The target is dihydroneopterin aldolase from Betaproteobacteria, an enzyme of folate biosynthesis. The site is a mostly helical surface where hydrophobic side chains lie among amides and charged groups.

Target sequence: MDIIFLKEFRIKTLIGIYPWERKIPQTIELNIEIALPSRQAGMSDRIEDALDYSQVVHRINAILDQQHFSLLEALTENIAQMILIEFDSPWVKISAAKLDVIPGVKQLGICIERSQS

The binder is a nanobody (VHH) of 119 residues, starting from this sequence: QWQLVESGGGLVQAGGSLRLSCTASGFFIFNYYTGWYRQTAGNEREWVAFISPYGETTYADSVKGRFTISRDNAKNTVYLQMNSLKPEDTAVYYCATKVRKYRGVKIYWGQGTPVTVSS

Modelled complex:
């Protein structure tokens, strides 16, 4: 299974249940692995056969702009389902973490793995 | 597996009200334009109302002021509140979500829920 990855994708978004979290954007770090729907791009060397990673980034930014999530679980699930359905990916693994929220803990987050059913 | 399931259709007298529901599974409807079409026998499906990812609503002229589309993100559900119903509103109502794919647009359709408005 061939995988495309986006590592250390940092974005500012409103995230959390507390009043201050609804007003002050926090930086989250995303790490995303996306299974390719086929090997066609590697075999053909044609751009129209390739998954366009810039569109994945664009769609993530659009989702976080149009909706503010309370839970990292919900944010991460939304992004996973978008990737599976919009890019026809058979499998995605995604983590989302808040940075430096607990002394001595660099990252606190969730990691999920989802497949087309 | 992604799907849309409508409910709330039925028989109602003119001037009455119905509330249709459309619940999505396998994707989040608030990422996309979602709304309603309707179809009478022998005709093409006609657009009724849509709600955008940003919550902006649009309506066909024939239903403006009588129908209201809304969304409950927590339930992954879109509603169509139909007030002041007329016999002309009799149709099968279909939920639809427009998904931008990598190379095009795909419309996901529900099974339809029949609405009959008697005079």
């Amino acid at each position: 299974m061939d995988i495309i990855f986006l590592k250390e994708f940092r974005i500012k978004t409103l995230i959390g249940i507390y009043p201050w979290e609804r007003k002050i954007p926090q930086t989250i770090e995303l790490n995303i692995e996306i299974a390719l729907p086929s090997r066609q791009a590697g075999m053909s060397d044609r751009i129209e056969d390739a998954l366009d990673y810039s569109q994945v980034v664009h769609r993530i930014n659009a989702i976080l702009d149009q909706q503010h999530f309370s839970l990292l679980e919900a944010l991460t699930e939304n992004i996973a389902q978008m990737i599976l359905i919009e890019f026809d990916s058979p499998w995605v693994k995604i983590s989302a973490a808040k940075l430096d929220v607990i002394p001595g803990v660099k990252q606190l987050g969730i990691c999920i793995e989802r497949s087309q059913s | 597996q992604w799907q849309l399931v409508e409910s709330g259709g039925g028989l109602v007298q003119a001037g009455g009200s119905l509330r249709l529901s459309c619940t999505a599974s396998g994707f989040f409807i608030f990422n996309y334009y979602t709304g309603w079409y309707r179809q009478t026998a022998g005709n093409e499906r006609e657009w009724v109302a849509f709600i955008s990812p940003y919550g902006e609503t649009t309506y066909a002229d024939s239903v403006k002021g009588r129908f209201t589309i809304s969304r409950d993100n927590a339930k992954n559900t879109v509603y169509l509140q139909m007030n002041s119903l007329k016999p002309e509103d009799t149709a099968v109502y279909y939920c639809a979500t427009k998904v931008r794919k990598y190379r095009g647009v795909k419309i996901y359709w529900g099974q339809g829920t029949p609405v009959t408005v008697s005079s």

All structures and binding outcomes here come from computation, and none from experiment. Residues are numbered sequentially along each chain, without an antibody numbering scheme.

## Mutant 1: P53H

P53, in the binder's CDR2, only grazes target Q66. With histidine there, the mutant is predicted to bind more weakly than the starting design, which is kept. It has no reliable modelled pose, so contacts cannot explain the loss.

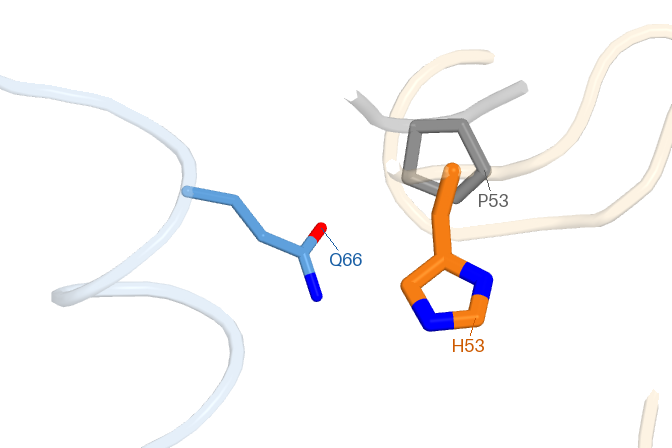
P53H beside target Q66, with the old side chain in gray, the new one in orange and the target's residues in blue. The close-ups each come from a single predicted structure, whose polar contacts are dashed; the text goes by what most predictions agree on, which may be fewer bonds.

## Mutant 2: F28Y

F28 in CDR1 rests against target E77, N78 and Q81, and tyrosine adds a hydroxyl to its ring. Predicted affinity is about the same, and F28 stays. Tyrosine covers the same three residues, suggesting that the ring does the work and the hydroxyl adds little.

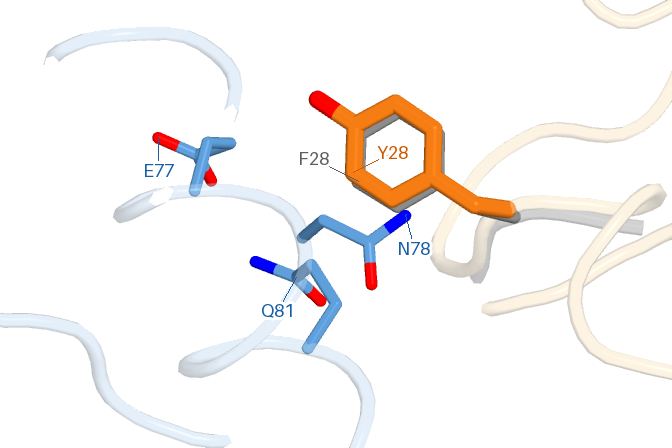
F28Y with target E77, N78 and Q81.

## Mutant 3: F30S

F30 in CDR1 lies against target Q67, and this edit trades its ring for a small, polar serine. Predicted affinity rises sharply, making this the best design so far.

S30 hydrogen-bonds to Q67, and binder N31 gains a bond to it too. The glutamine's amide probably suits polar partners better than a bulky ring. The gain comes even though binder Y102 loses its packing on target A50 and its bonds to the backbones of A50 and E86.

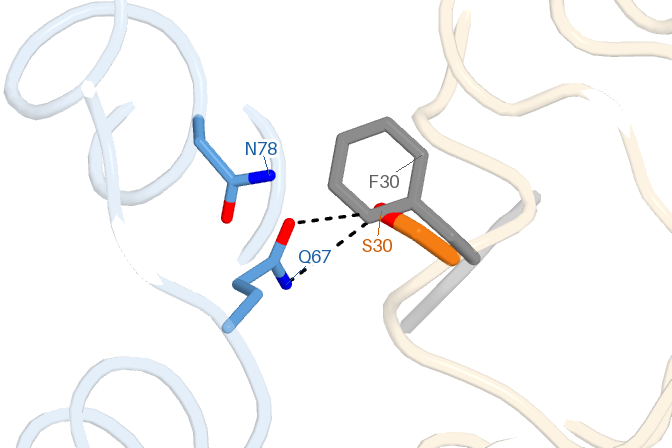
F30S with target Q67 and N78.

## Mutant 4: R103N

R103 in CDR3 leans on target E48 and hydrogen-bonds to its backbone. With the shorter, neutral asparagine, the mutant scores about level with the F30S design and is set aside. N103 makes no lasting contact with the target, so the arginine's contacts seem to be worth little.

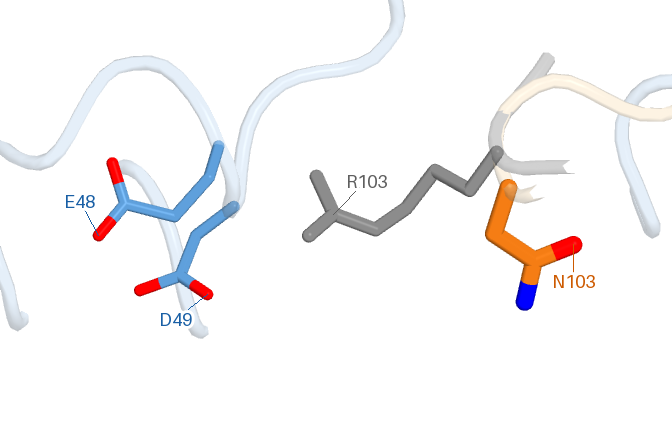
R103N with target E48 and D49.

## Mutant 5: P53D

In the F30S design, binder P53 sits against target Q66. Substituting aspartate gives a poorer predicted binder, so proline stays. D53 only brushes Q66, and its neighbour Y54 loses a hydrogen bond to target D65. Proline's rigid ring may hold CDR2 in the shape that presents Y54.

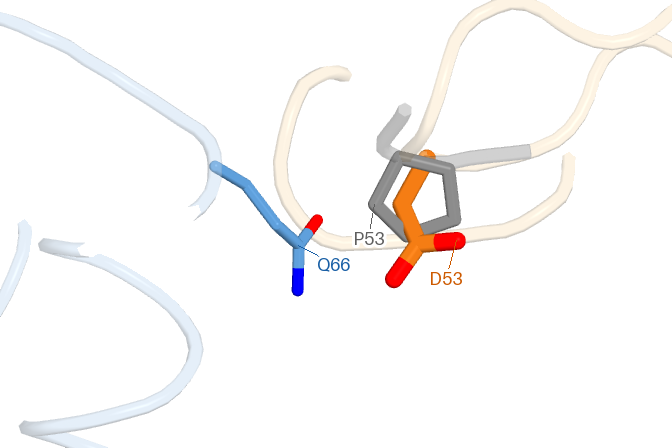
P53D with target Q66.

## Mutant 6: N31D

N31 in CDR1 contacts target I63 and hydrogen-bonds to Q67 and N78. Aspartate keeps its shape but replaces the amide with a charged carboxylate. Predicted affinity falls steeply, and the edit is dropped.

No pose can be assigned with confidence. One plausible cause is that aspartate's side chain cannot donate hydrogen bonds, and its charge is costly to bury.

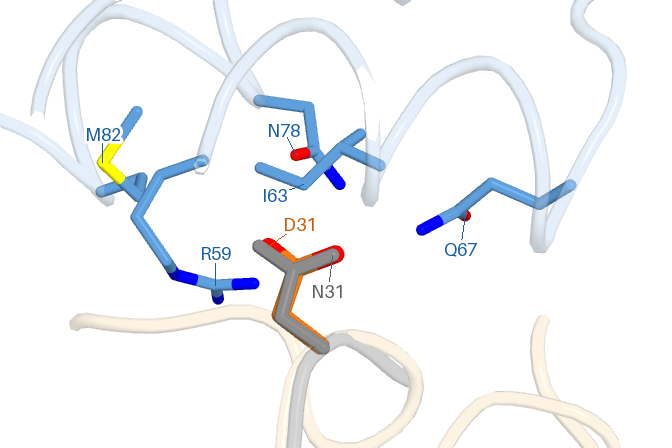
N31D laid onto the earlier design's pose, with target R59, I63, Q67, N78 and M82.

## Mutant 7: F28M

Flexible methionine replaces the binder's F28 ring, which covers target E77, N78 and Q81. The mutant scores below the best design so far and is not kept.

M28 reaches the same residues, and binder Y102 even gains contact with target L51 and a backbone bond to E86. The contacts alone do not explain the loss, though a flat, rigid ring may fit this helix better, as tyrosine's tolerance also suggests.

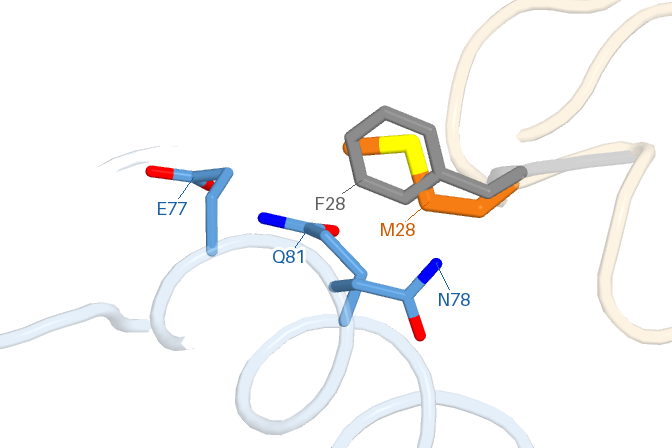
F28M with target E77, N78 and Q81.

## Mutant 8: V99H

V99 in CDR3 makes only glancing contact with target E86. With histidine in its place, the nanobody is predicted to bind far more weakly, and valine stays. H99 does settle against target I85, so an added contact need not help. The larger, more polar ring may be hard to accommodate, but the contacts show no clear cause.

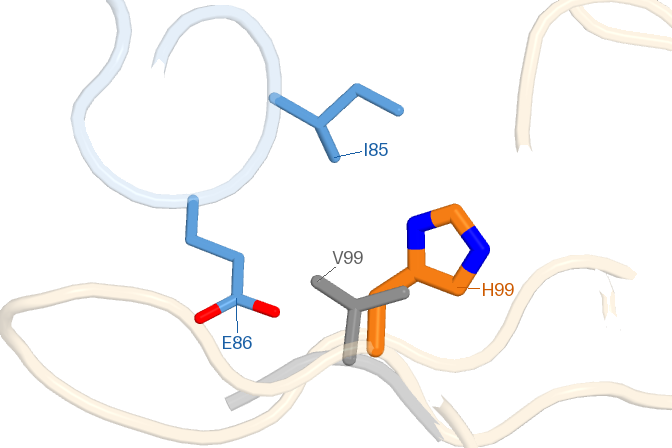
V99H with target I85 and E86.

## Mutant 9: Y32I

Y32 in CDR1 lies along target E86 and hydrogen-bonds to it. Changing it to isoleucine gives a much poorer predicted binder, which is discarded. Its pose is uncertain, but isoleucine has neither the reach nor the hydroxyl of tyrosine and probably cannot engage E86 in the same way.

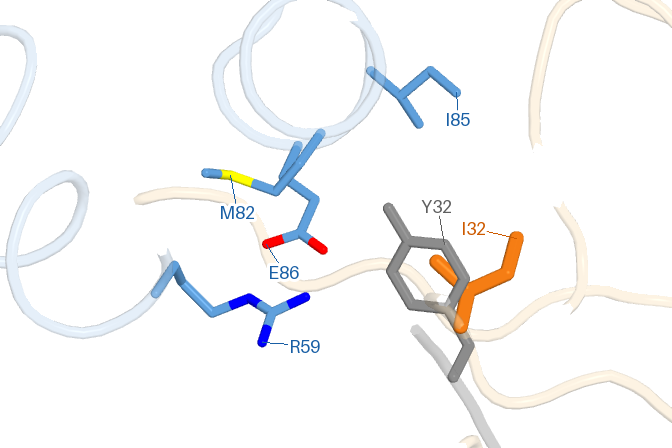
Y32I with target R59, M82, I85 and E86.

## Mutant 10: N31Y

Tyrosine replaces binder N31, which touches target I63 and bonds to Q67 and N78. The mutant scores far below the best design so far, so N31 remains. There is no dependable pose to inspect. Together with N31D, the result suggests that this position needs a side chain that is both compact and able to donate hydrogen bonds.

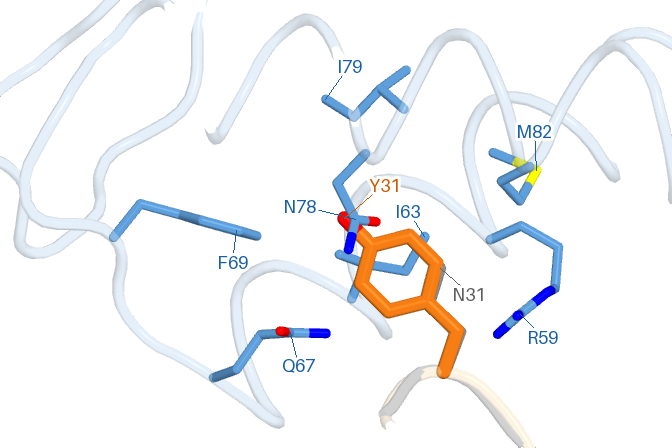
N31Y laid onto the earlier design's pose, with target residues including I63, Q67 and N78.

## Mutant 11: G26R

G26 in CDR1 scarcely reaches target Q81, and arginine gives it a long, positive side chain. The mutant is predicted to bind more tightly, and G26R/F30S becomes the best design so far.

R26 itself only skims target Q81, S115 and S117, but the binder's framework residue W2 now rests on target L84 and Q116. The benefit may therefore be indirect, through a small adjustment of the nanobody's N-terminal segment.

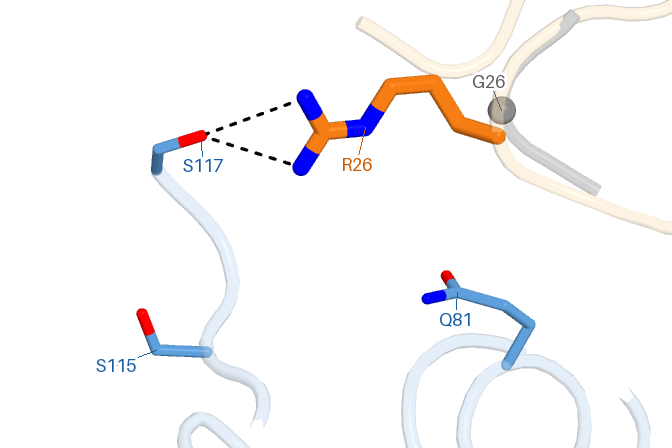
G26R with target Q81, S115 and S117.

## Mutant 12: K101Y

K101 in CDR3 forms a salt bridge with target D88, bonds to the backbone of I85 and lies against E86. With tyrosine there, predicted affinity falls, and lysine is retained.

Y101 contacts I85 and E86 but makes neither polar interaction, which is the likely cost. Binder W2 and V99 also lose packing, and a new bond from binder R103 to the backbone of target A50 does not compensate.

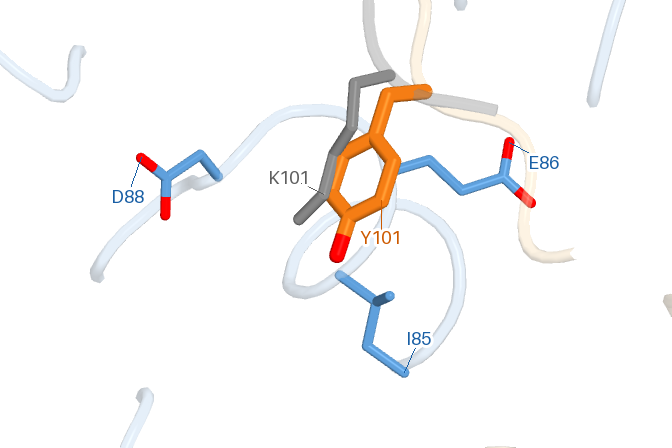
K101Y with target I85, E86 and D88.

## Mutant 13: Y102P

In the G26R/F30S design, Y102 in CDR3 is only loosely in touch with target E48, A50 and E86. The proline mutant scores above that design, and the edit is carried forward.

P102 nestles against target F87, while binder K101 loses its packing on E86 and binder R103 its bond to the E48 backbone. A compact hydrophobic contact, perhaps helped by a stiffer loop, seems to outweigh those losses.

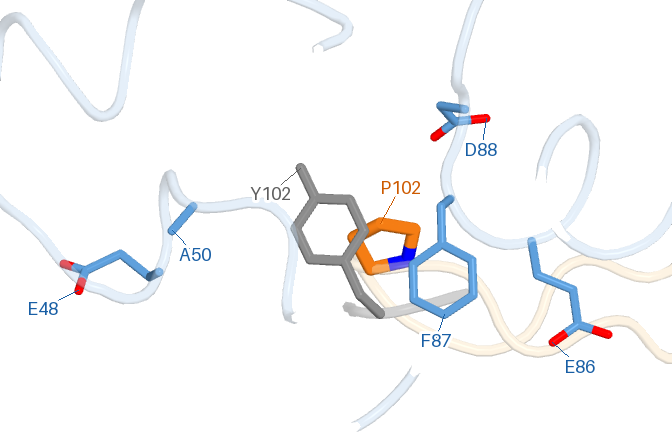
Y102P with target E48, A50, E86, F87 and D88.

## Mutant 14: Y108I

Y108 in CDR3 rests on target I85. Swapping it for isoleucine leaves predicted binding essentially unchanged, and tyrosine stays. I108 hardly reaches I85, so this contact appears dispensable, perhaps because other binder residues also cover I85.

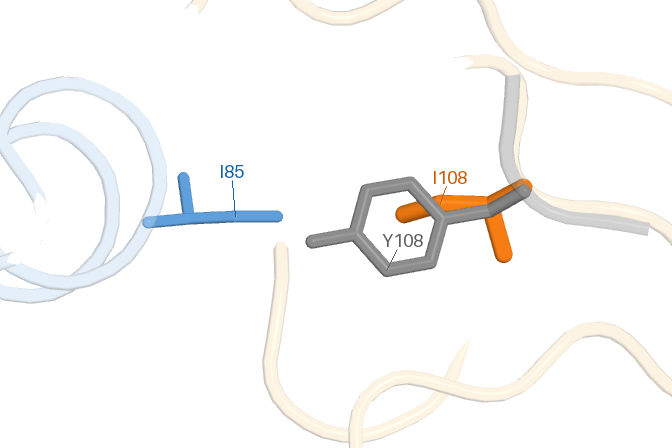
Y108I with target I85.

## Mutant 15: Y32M

Methionine takes the place of binder Y32, which both packs against target E86 and hydrogen-bonds to it. The mutant is predicted to bind much more weakly and is dropped.

M32 keeps the packing but not the bond. Elsewhere, binder N31 gains a backbone hydrogen bond to target R59, and binder W2 loses target Q116. As with Y32I, the likely missing feature is a hydroxyl held toward E86 by a rigid ring.

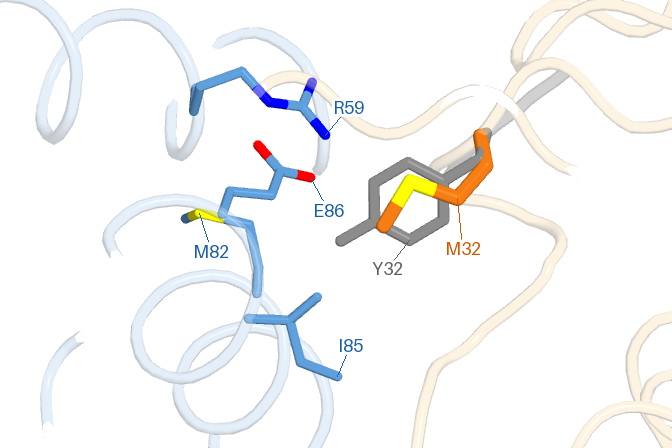
Y32M with target R59, M82, I85 and E86.

## Mutant 16: P53D

Aspartate again replaces binder P53 against target Q66, now with G26R and Y102P present. The mutant scores below the best design so far, and proline stays. Once more, contact with Q66 fades and binder Y54 loses its bond to target D65. The repeat points to a local effect, possibly a looser loop or repulsion from the acidic D65.

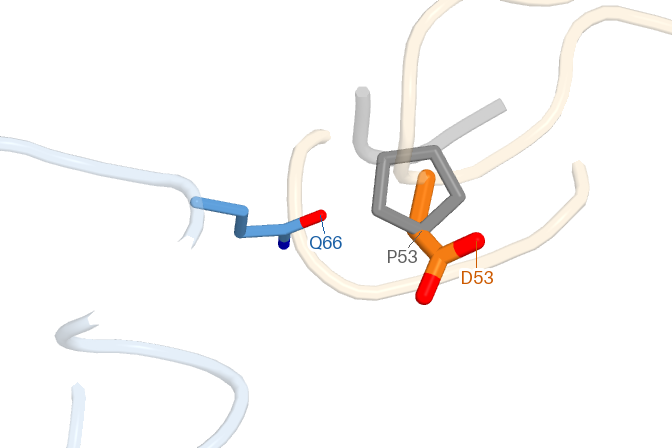
P53D beside target Q66.

## Mutant 17: K101E

Binder K101 pairs with target D88 and bonds to the I85 backbone, and glutamate reverses its charge. The result is a far poorer predicted binder, which is not kept.

E101 only grazes I85 and E86, and the pose shifts. Binder V99 and Y108 lose their packing on I85, as does W2 on target Q116. Repulsion from target E86 and D88 probably explains why this edit costs more than neutral tyrosine did.

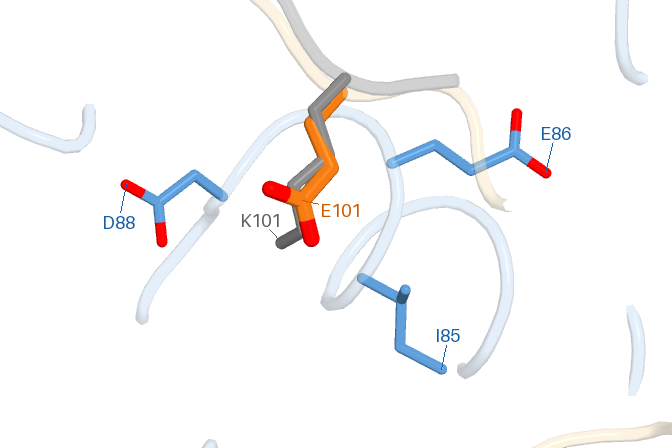
K101E with target I85, E86 and D88.

## The final design

The best design overall is G26R/F30S/Y102P. It is predicted to bind far more tightly than the starting design, and its interface is modelled with confidence.

Final sequence: QWQLVESGGGLVQAGGSLRLSCTASRFFISNYYTGWYRQTAGNEREWVAFISPYGETTYADSVKGRFTISRDNAKNTVYLQMNSLKPEDTAVYYCATKVRKPRGVKIYWGQGTPVTVSS

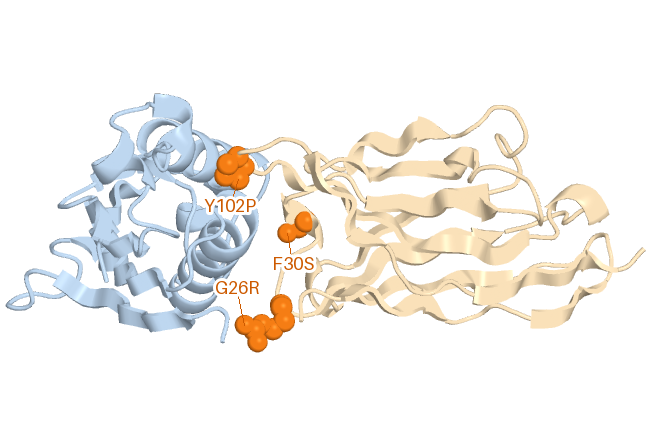
The final complex, with the target in pale blue, the binder in pale orange and the side chains that differ from the start as orange spheres.

## What this target wants from a binder

In CDR1, the predictions favor an aromatic ring at 28 against target E77, N78 and Q81, and a small polar side chain at 30 for Q67. They strongly favor asparagine at 31, bridging target Q67 and N78, and tyrosine at 32, bonding to E86. Arginine at 26 helps, perhaps indirectly. In CDR2, they favor proline at 53, which appears to position Y54 for target D65.

In CDR3, they favor compact valine at 99 beside target I85, a positive charge at 101 for D88, and proline at 102 against F87. Binder positions 103 and 108 each tolerate the one substitution tried.

The edits to avoid, by these predictions, are acidic side chains at binder positions 31, 53 and 101, bulky rings at 30, 31, 53, 99 and 101, and non-aromatic replacements at 28 and 32.